# Side-chain preferences of a minibinder for a SAM-dependent methyltransferase

The starting design was a 68-residue minibinder that laid one of its strands alongside a strand of its target, a SAM-dependent methyltransferase from Legionellaceae. All structures and binding outcomes described here were computed, and none was tested experimentally.

Target sequence: MKLNDYSFKAKEYAIADNGGTTHVAFKNIPALINKHASGKKTLDYGCGTGCSTLFLAETGLDVEGVDICPHMLQEASNHTDIPLTLIQSAQLPYDNNCFNIVFSSFVLFEIGSKAEMIDVFNEIYRVLAPGGVFISITGTEELYKKKWLTMDVDFPENKNLKSGDIAKVLLSDVNVLVYDYYWTHEDYLEVINKTHFMHVETMRPLGDKNDGYAWIDEEKYPPYVIYILKKGFTAYPAQTGNKPKSGCFVC

Starting binder sequence: MAKLKLKTKKGEEIEAIIPKGQDPDKTSLFIAQKDEKGKEFAKVIKKKTLELTGKALEQIKKLAKELS

Folding the sequences together gives this model.
Amino acid sequence: MKLNDYSFKAKEYAIADNGGTTHVAFKNIPALINKHASGKKTLDYGCGTGCSTLFLAETGLDVEGVDICPHMLQEASNHTDIPLTLIQSAQLPYDNNCFNIVFSSFVLFEIGSKAEMIDVFNEIYRVLAPGGVFISITGTEELYKKKWLTMDVDFPENKNLKSGDIAKVLLSDVNVLVYDYYWTHEDYLEVINKTHFMHVETMRPLGDKNDGYAWIDEEKYPPYVIYILKKGFTAYPAQTGNKPKSGCFVC
Amino acid sequence: MAKLKLKTKKGEEIEAIIPKGQDPDKTSLFIAQKDEKGKEFAKVIKKKTLELTGKALEQIKKLAKELS
């Protein structure tokens, strides 16, 4: 079911995506790419208004973006000429083994069931080349409990959250309400363990006084967690026709 | 969303997807695609690149108003 309506707030989401608390996670992405990536061909899964897509391109990656929301993609197209594609959830129009990197930021907590999340992970696994990496930024449990520079989470809805509950977040810079499904670290591990990914790293970055922001709780508590998942060099048996191909439309 | 068949100035037939509430003056369109397995998707393409006829542009504006 649709958790958020992006039809008329895309400009506000673009402003909110352009810094603040999210910097705590994004500042670490270039080093993680350098450590884990085997190539430059990159898919931004759930690219939204294109802020993460532009960030990835500026690090020197060969990037394209996909999203399920046409209004978010329309806003993204105002800011970039990077290739953008409207998709249905977990339905990637690419051949097997196309990408070296799949990146996803702030998408996993919009998925309302572990079964759907597994389907998304399996499709990402399919389009990754052997040795490829899936880098995912999602919320921690602390995200809904602390004081953040650019988000207000002090709502009754956020008390005593359990797995699958809906959390309420105010993007305070733009005064826009958004809603997340609450998933724990154990929930994400359960999903990961039901896929063929190798889980190679988990990072919970903190804000730093030298980041250029007047952090509130970001220096003490991690608002985000980054999962680093790799596709091994041994492909698992797949359906017929699972042959390596020389590329997707945009690779 | 609604689908709209259009012709380019070179006679190429394309199918646009028009979301509800789309501003008819936006610079890009969703161009419907289907892969060999039948998965439906759409590429975001600048209207300028498509070289649309004036008739096609009017069809887009009319449908966008009807959906708004």

On the binder's fourth strand, A42 and V44 formed backbone hydrogen bonds with target L86 and L84, while F41 rested against target T85 and P93. Binder K39 and K46 flanked this pairing, hydrogen bonding to the target backbone at L92 and S77, respectively. On the binder's third strand, F30 covered target P70, L73, Q74 and L86, and S28 hydrogen bonded to target S77. Binder loop residues M1, P19, K20 and K26 completed the interface.

Each candidate was made from, and compared with, the best design so far, called the template. Mutated positions always belong to the binder.

## 1. F to I at position 41

With F to I at position 41, predicted affinity for the target fell sharply. The phenylalanine had lain against target T85 and P93, whereas the mutant could not be placed reliably on the target. A shorter, beta-branched side chain probably could not reproduce the broad contact that an aromatic ring offers a proline.

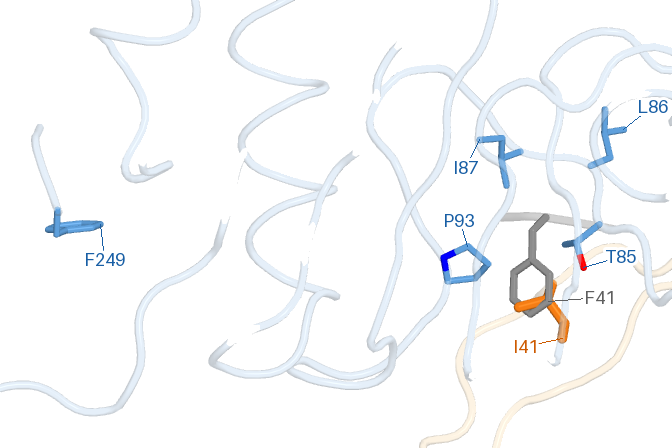
F to I at position 41, with the old side chain in gray, the new one in orange, and target residues including T85 and P93 in blue. Each close-up shows one of several predicted models, with close polar atoms joined by dashes; the text follows the consensus of the predictions, so the two can differ.

## 2. F to L at position 41, K to Q at position 46

Given F to L at position 41 and K to Q at position 46, binding was expected to be greatly diminished. In the template, these positions had covered target T85 and P93 and bonded to the backbone of target S77. No dependable binding arrangement emerged for the candidate. Losing the ring may have sufficed, as in the first candidate, but the two mutations could not be separated.

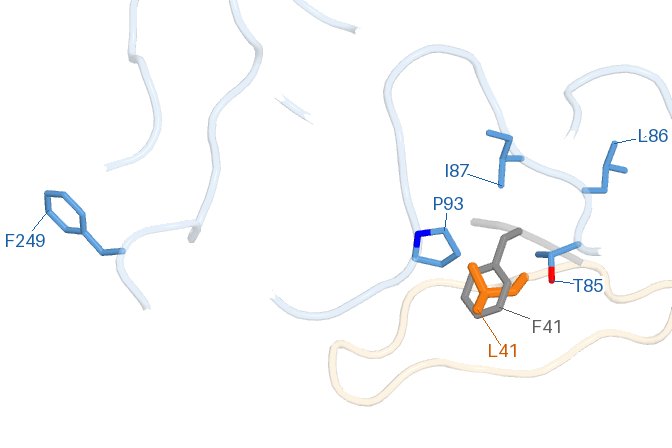
F to L at position 41, beside target T85, L86 and P93.

## 3. Q to F at position 22

As a result of Q to F at position 22, predicted affinity increased. The glutamine in this loop had only grazed target Q74. Phenylalanine packed against it, and neighboring binder D23 gained a backbone hydrogen bond to the same residue. The ring plausibly supplied a flat surface for Q74 and helped settle the loop against the target helix. This candidate became the template.

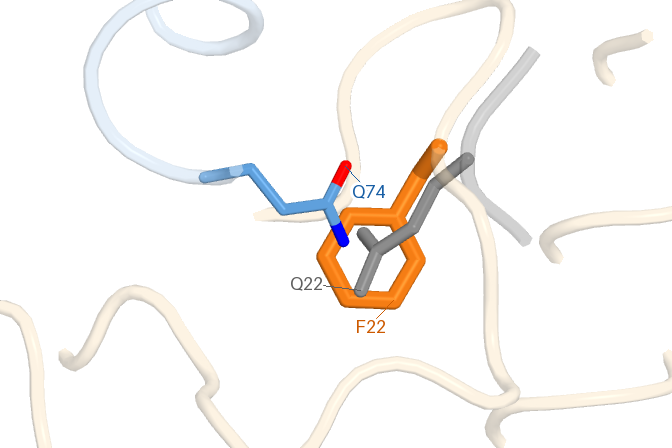
Q to F at position 22, beside target Q74.

## 4. K to R at position 37, K to I at position 39

When K to R at position 37 and K to I at position 39 were introduced, the model showed tighter binding. Binder K39 had bonded to the backbone of target L92 and formed a salt bridge with target E123, close to the like charge of target R126. All three interactions passed to the arginine at loop position 37, where lysine had made no lasting contact. Binder I39 kept the packing against target Q91, and binder F30 regained contact with target Q74.

The pair may have divided the work, with isoleucine suiting the strand and arginine reaching the polar groups. Both mutations were carried forward.

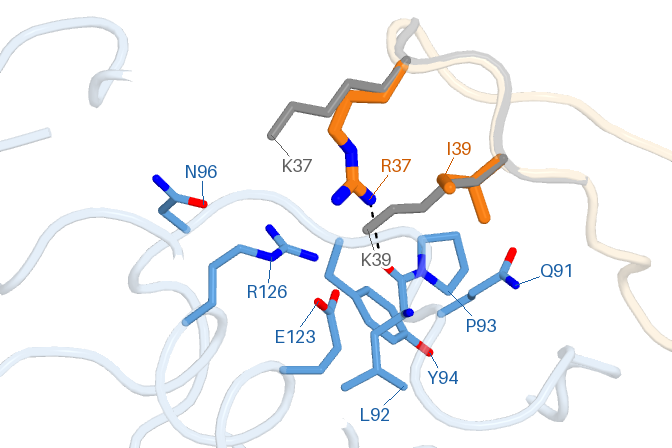
K to R at position 37 and K to I at position 39, near target Q91, L92, E123 and R126.

## 5. S to A at position 28, R to K at position 37

With S to A at position 28 and R to K at position 37, computed affinity fell steeply. Alanine lacked the hydroxyl that had bonded to target S77, and the arginine that had engaged target L92 and E123 was also gone. The binder's placement became uncertain, and either loss could have been responsible.

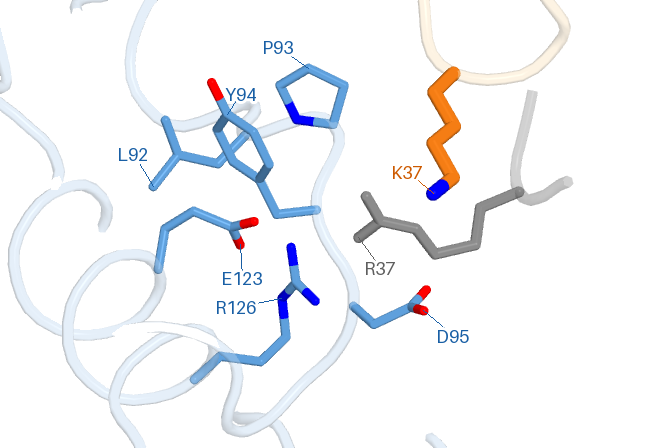
R to K at position 37, overlaid on the template's pose near target L92, E123 and R126.

## 6. K to S at position 26

Given K to S at position 26, expected binding was essentially unaltered. The loop lysine had touched target Q74 and formed a salt bridge with target E75, and serine kept only the first contact. The salt bridge apparently contributed little, as is common for charge pairs exposed to water. The template was retained.

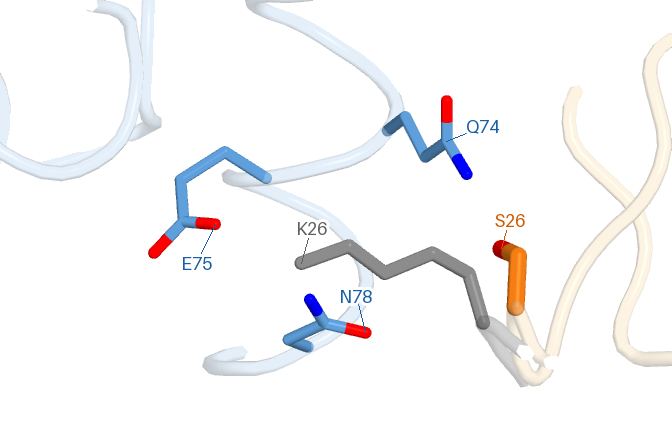
K to S at position 26, near target Q74, E75 and N78.

## 7. F to L at position 30, V to A at position 44

Following F to L at position 30 and V to A at position 44, predicted affinity roughly held. Both smaller residues lost contact with target L73, but binder L30 still met target P70, Q74 and L86, and binder A44 kept its packing and backbone bond with target L84. Elsewhere, binder P19 reached target H71, while binder K26 left target Q74. Preserved strand pairing may explain the tolerance. Neither mutation was adopted.

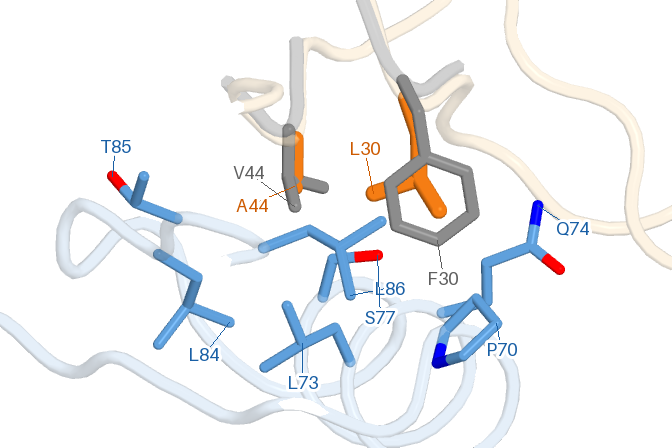
F to L at position 30 and V to A at position 44, among target P70, L73, L84 and L86.

## 8. R to H at position 37, I to V at position 39

Introducing R to H at position 37 and I to V at position 39 left modelled binding about steady. Valine lay against target Q91 as isoleucine had. Histidine gave up the bonds to target L92 and E123 and leaned on target K245 instead. That contact, together with relief from the positive charge of target R126, may have offset the loss. The template did not change.

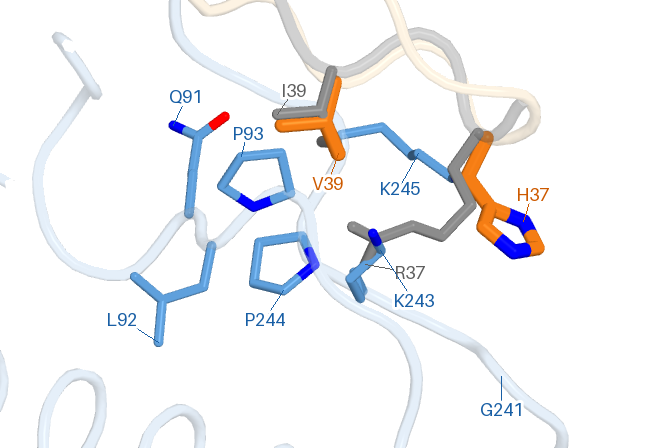
R to H at position 37 and I to V at position 39, near target Q91, L92 and K245.

## 9. S to R at position 28, R to V at position 37

With S to R at position 28 and R to V at position 37, predicted affinity dropped far below the template's. The original residues had bonded to target S77, L92 and E123, but the candidate yielded no trustworthy complex. Arginine may have crowded the serine's site, and valine had no polar side chain to offer, although neither effect was isolated.

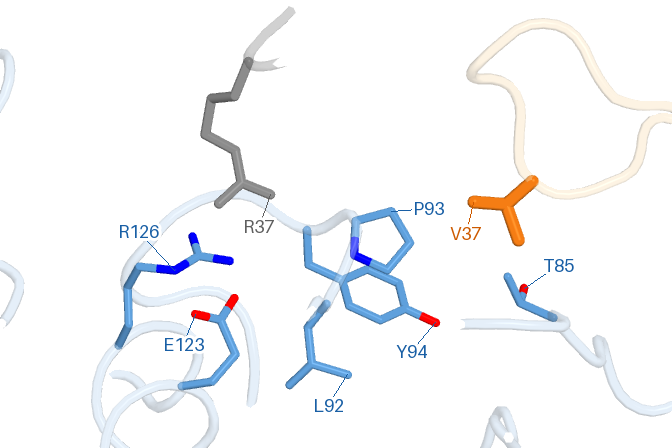
R to V at position 37, overlaid on the template's pose near target L92, P93 and E123.

## 10. F to L at position 30

Given F to L at position 30 alone, the model expected much the same binding. Leucine stayed against target P70 and L86 while losing target L73 and Q74, and binder P19 again picked up target H71. This largely nonpolar patch seemed to accept a hydrophobic side chain without a ring. The template kept its phenylalanine.

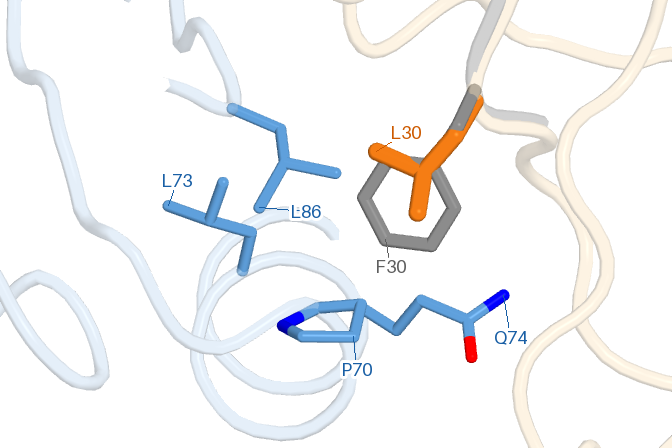
F to L at position 30, among target P70, L73, Q74 and L86.

## 11. D to E at position 35, K to N at position 46

As a result of D to E at position 35 and K to N at position 46, computed affinity decreased greatly. Glutamate packed against target P93, which aspartate had only brushed. In this template, binder K46 both bonded to the backbone of target S77 and formed a salt bridge with target D81, whereas asparagine only hydrogen bonded to D81. Losing lysine's reach and charge was a plausible cause, though the glutamate could have contributed.

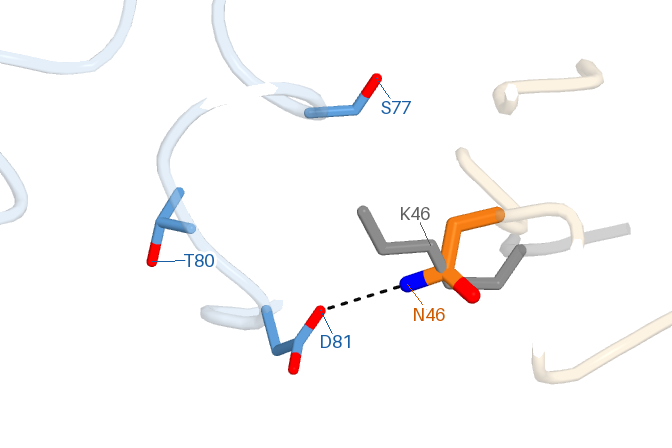
K to N at position 46, near target S77, T80 and D81.

## 12. S to Q at position 28, R to K at position 37

When S to Q at position 28 and R to K at position 37 were introduced, the prediction was much looser binding. Glutamine still bonded to target S77, but lysine lost the bonds to target L92 and E123 while remaining near target R126. The binder also shifted, separating its V44 from target L73 and its K46 from the backbone of target S77. Uncompensated repulsion, displacement by the longer glutamine, or both may have been at work.

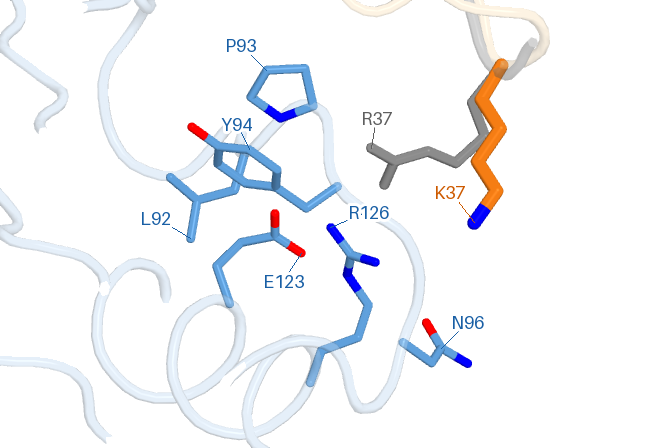
R to K at position 37, near target L92, E123 and R126.

## 13. K to S at position 26, K to R at position 47

With K to S at position 26 and K to R at position 47, predicted affinity rose. Serine again kept contact with target Q74 and gave up the salt bridge to target E75. Neither residue at loop position 47 engaged the target consistently, and binder F30 lost contact with target Q74. Because the serine alone had been neutral, the gain seemed to require the arginine, but the contacts did not explain it. Both mutations entered the template.

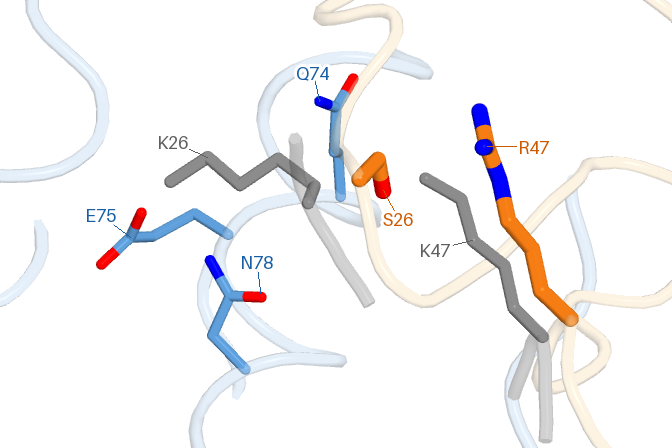
K to S at position 26 and K to R at position 47, shown with target Q74, E75 and N78.

## 14. M to L at position 1, D to V at position 35

Given M to L at position 1 and D to V at position 35, expected binding was severely diminished. Methionine had rested on target P70 and L86, which leucine scarcely reached, and valine lost aspartate's marginal contact with target P93. Methionine's longer, flexible chain may have fitted better. However, both candidates that replaced binder D35 fared badly, so a role for that residue could not be excluded.

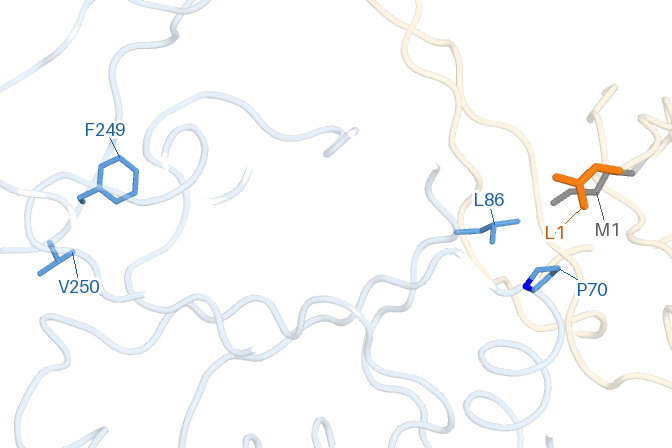
M to L at position 1, near target P70 and L86.

## 15. R to K at position 37

As a result of R to K at position 37 alone, modelled affinity decreased. In this template, arginine bonded to the backbone of target L92, although its salt bridge to target E123 was no longer evident. Lysine lost the hydrogen bond and stayed close to target R126, apparently bearing the cost of like charges without compensation. Arginine was retained.

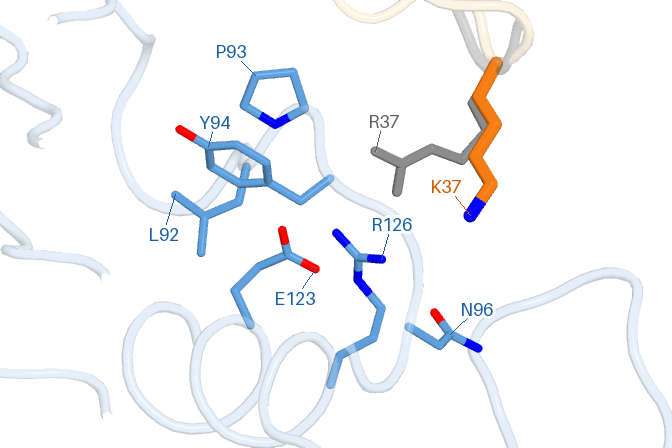
R to K at position 37, beside target L92, P93 and R126.

## 16. M to R at position 1, F to W at position 41

Introducing M to R at position 1 and F to W at position 41 gave looser predicted binding. Arginine only skimmed target L86 and Q88, abandoning methionine's packing on target P70 and L86. Tryptophan preserved the contacts with target T85 and P93. A charged residue at a nonpolar patch seemed the likelier cause, but the larger ring was never tested alone.

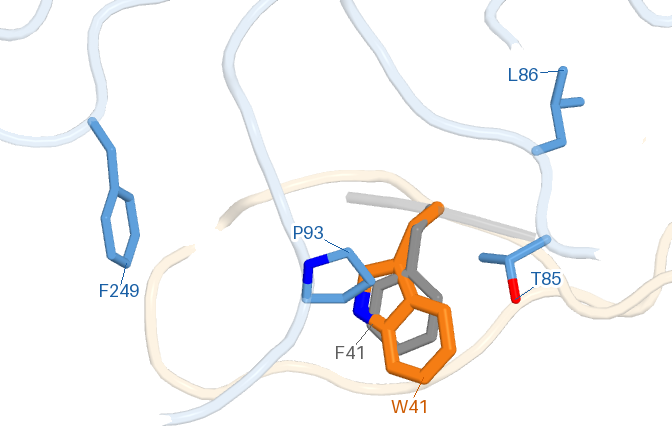
F to W at position 41, beside target T85, L86 and P93.

## The final design and the target's preferences

The best design was candidate 13, whose interface was confidently modelled and whose predicted binding far exceeded that of the start. It carried Q to F at position 22, K to S at position 26, K to R at positions 37 and 47, and K to I at position 39.

Final binder sequence: MAKLKLKTKKGEEIEAIIPKGFDPDSTSLFIAQKDERGIEFAKVIKRKTLELTGKALEQIKKLAKELS

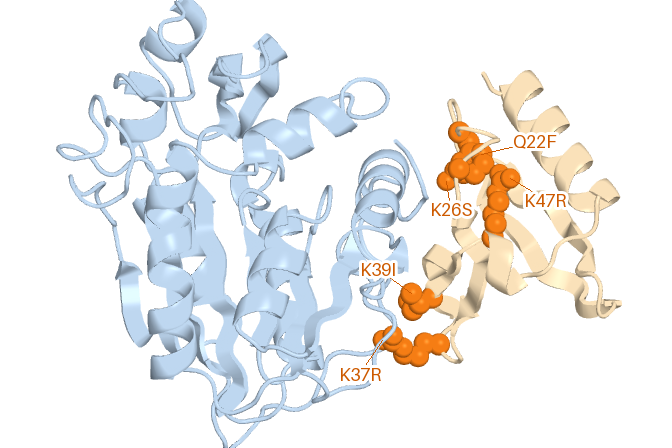
The final complex, with the target in pale blue, the binder in pale orange, and side chains that differ from the start as orange spheres.

The predictions favored a binder that paired its backbone at positions 42 and 44 with target L86 and L84 and surrounded that pairing with hydrophobic side chains. These included phenylalanine at position 41 against target T85 and P93, phenylalanine at position 22 against target Q74, and probably methionine at position 1 against target P70 and L86. Smaller residues were tolerated elsewhere: leucine at position 30 and, within paired mutations, valine at position 39 and alanine at position 44.

Among polar positions, the predictions favored arginine over lysine at position 37 for reaching the backbone of target L92, with histidine a possible alternative. Serine sufficed at position 26 and was favored in combination with arginine at position 47. Evidence from paired mutations alone supported keeping serine at position 28 for target S77, lysine at position 46 for target S77 and D81, and aspartate at position 35. The clearest changes to avoid were replacing the ring at position 41 with a branched aliphatic side chain and leaving a positive charge near target R126 without a compensating hydrogen bond.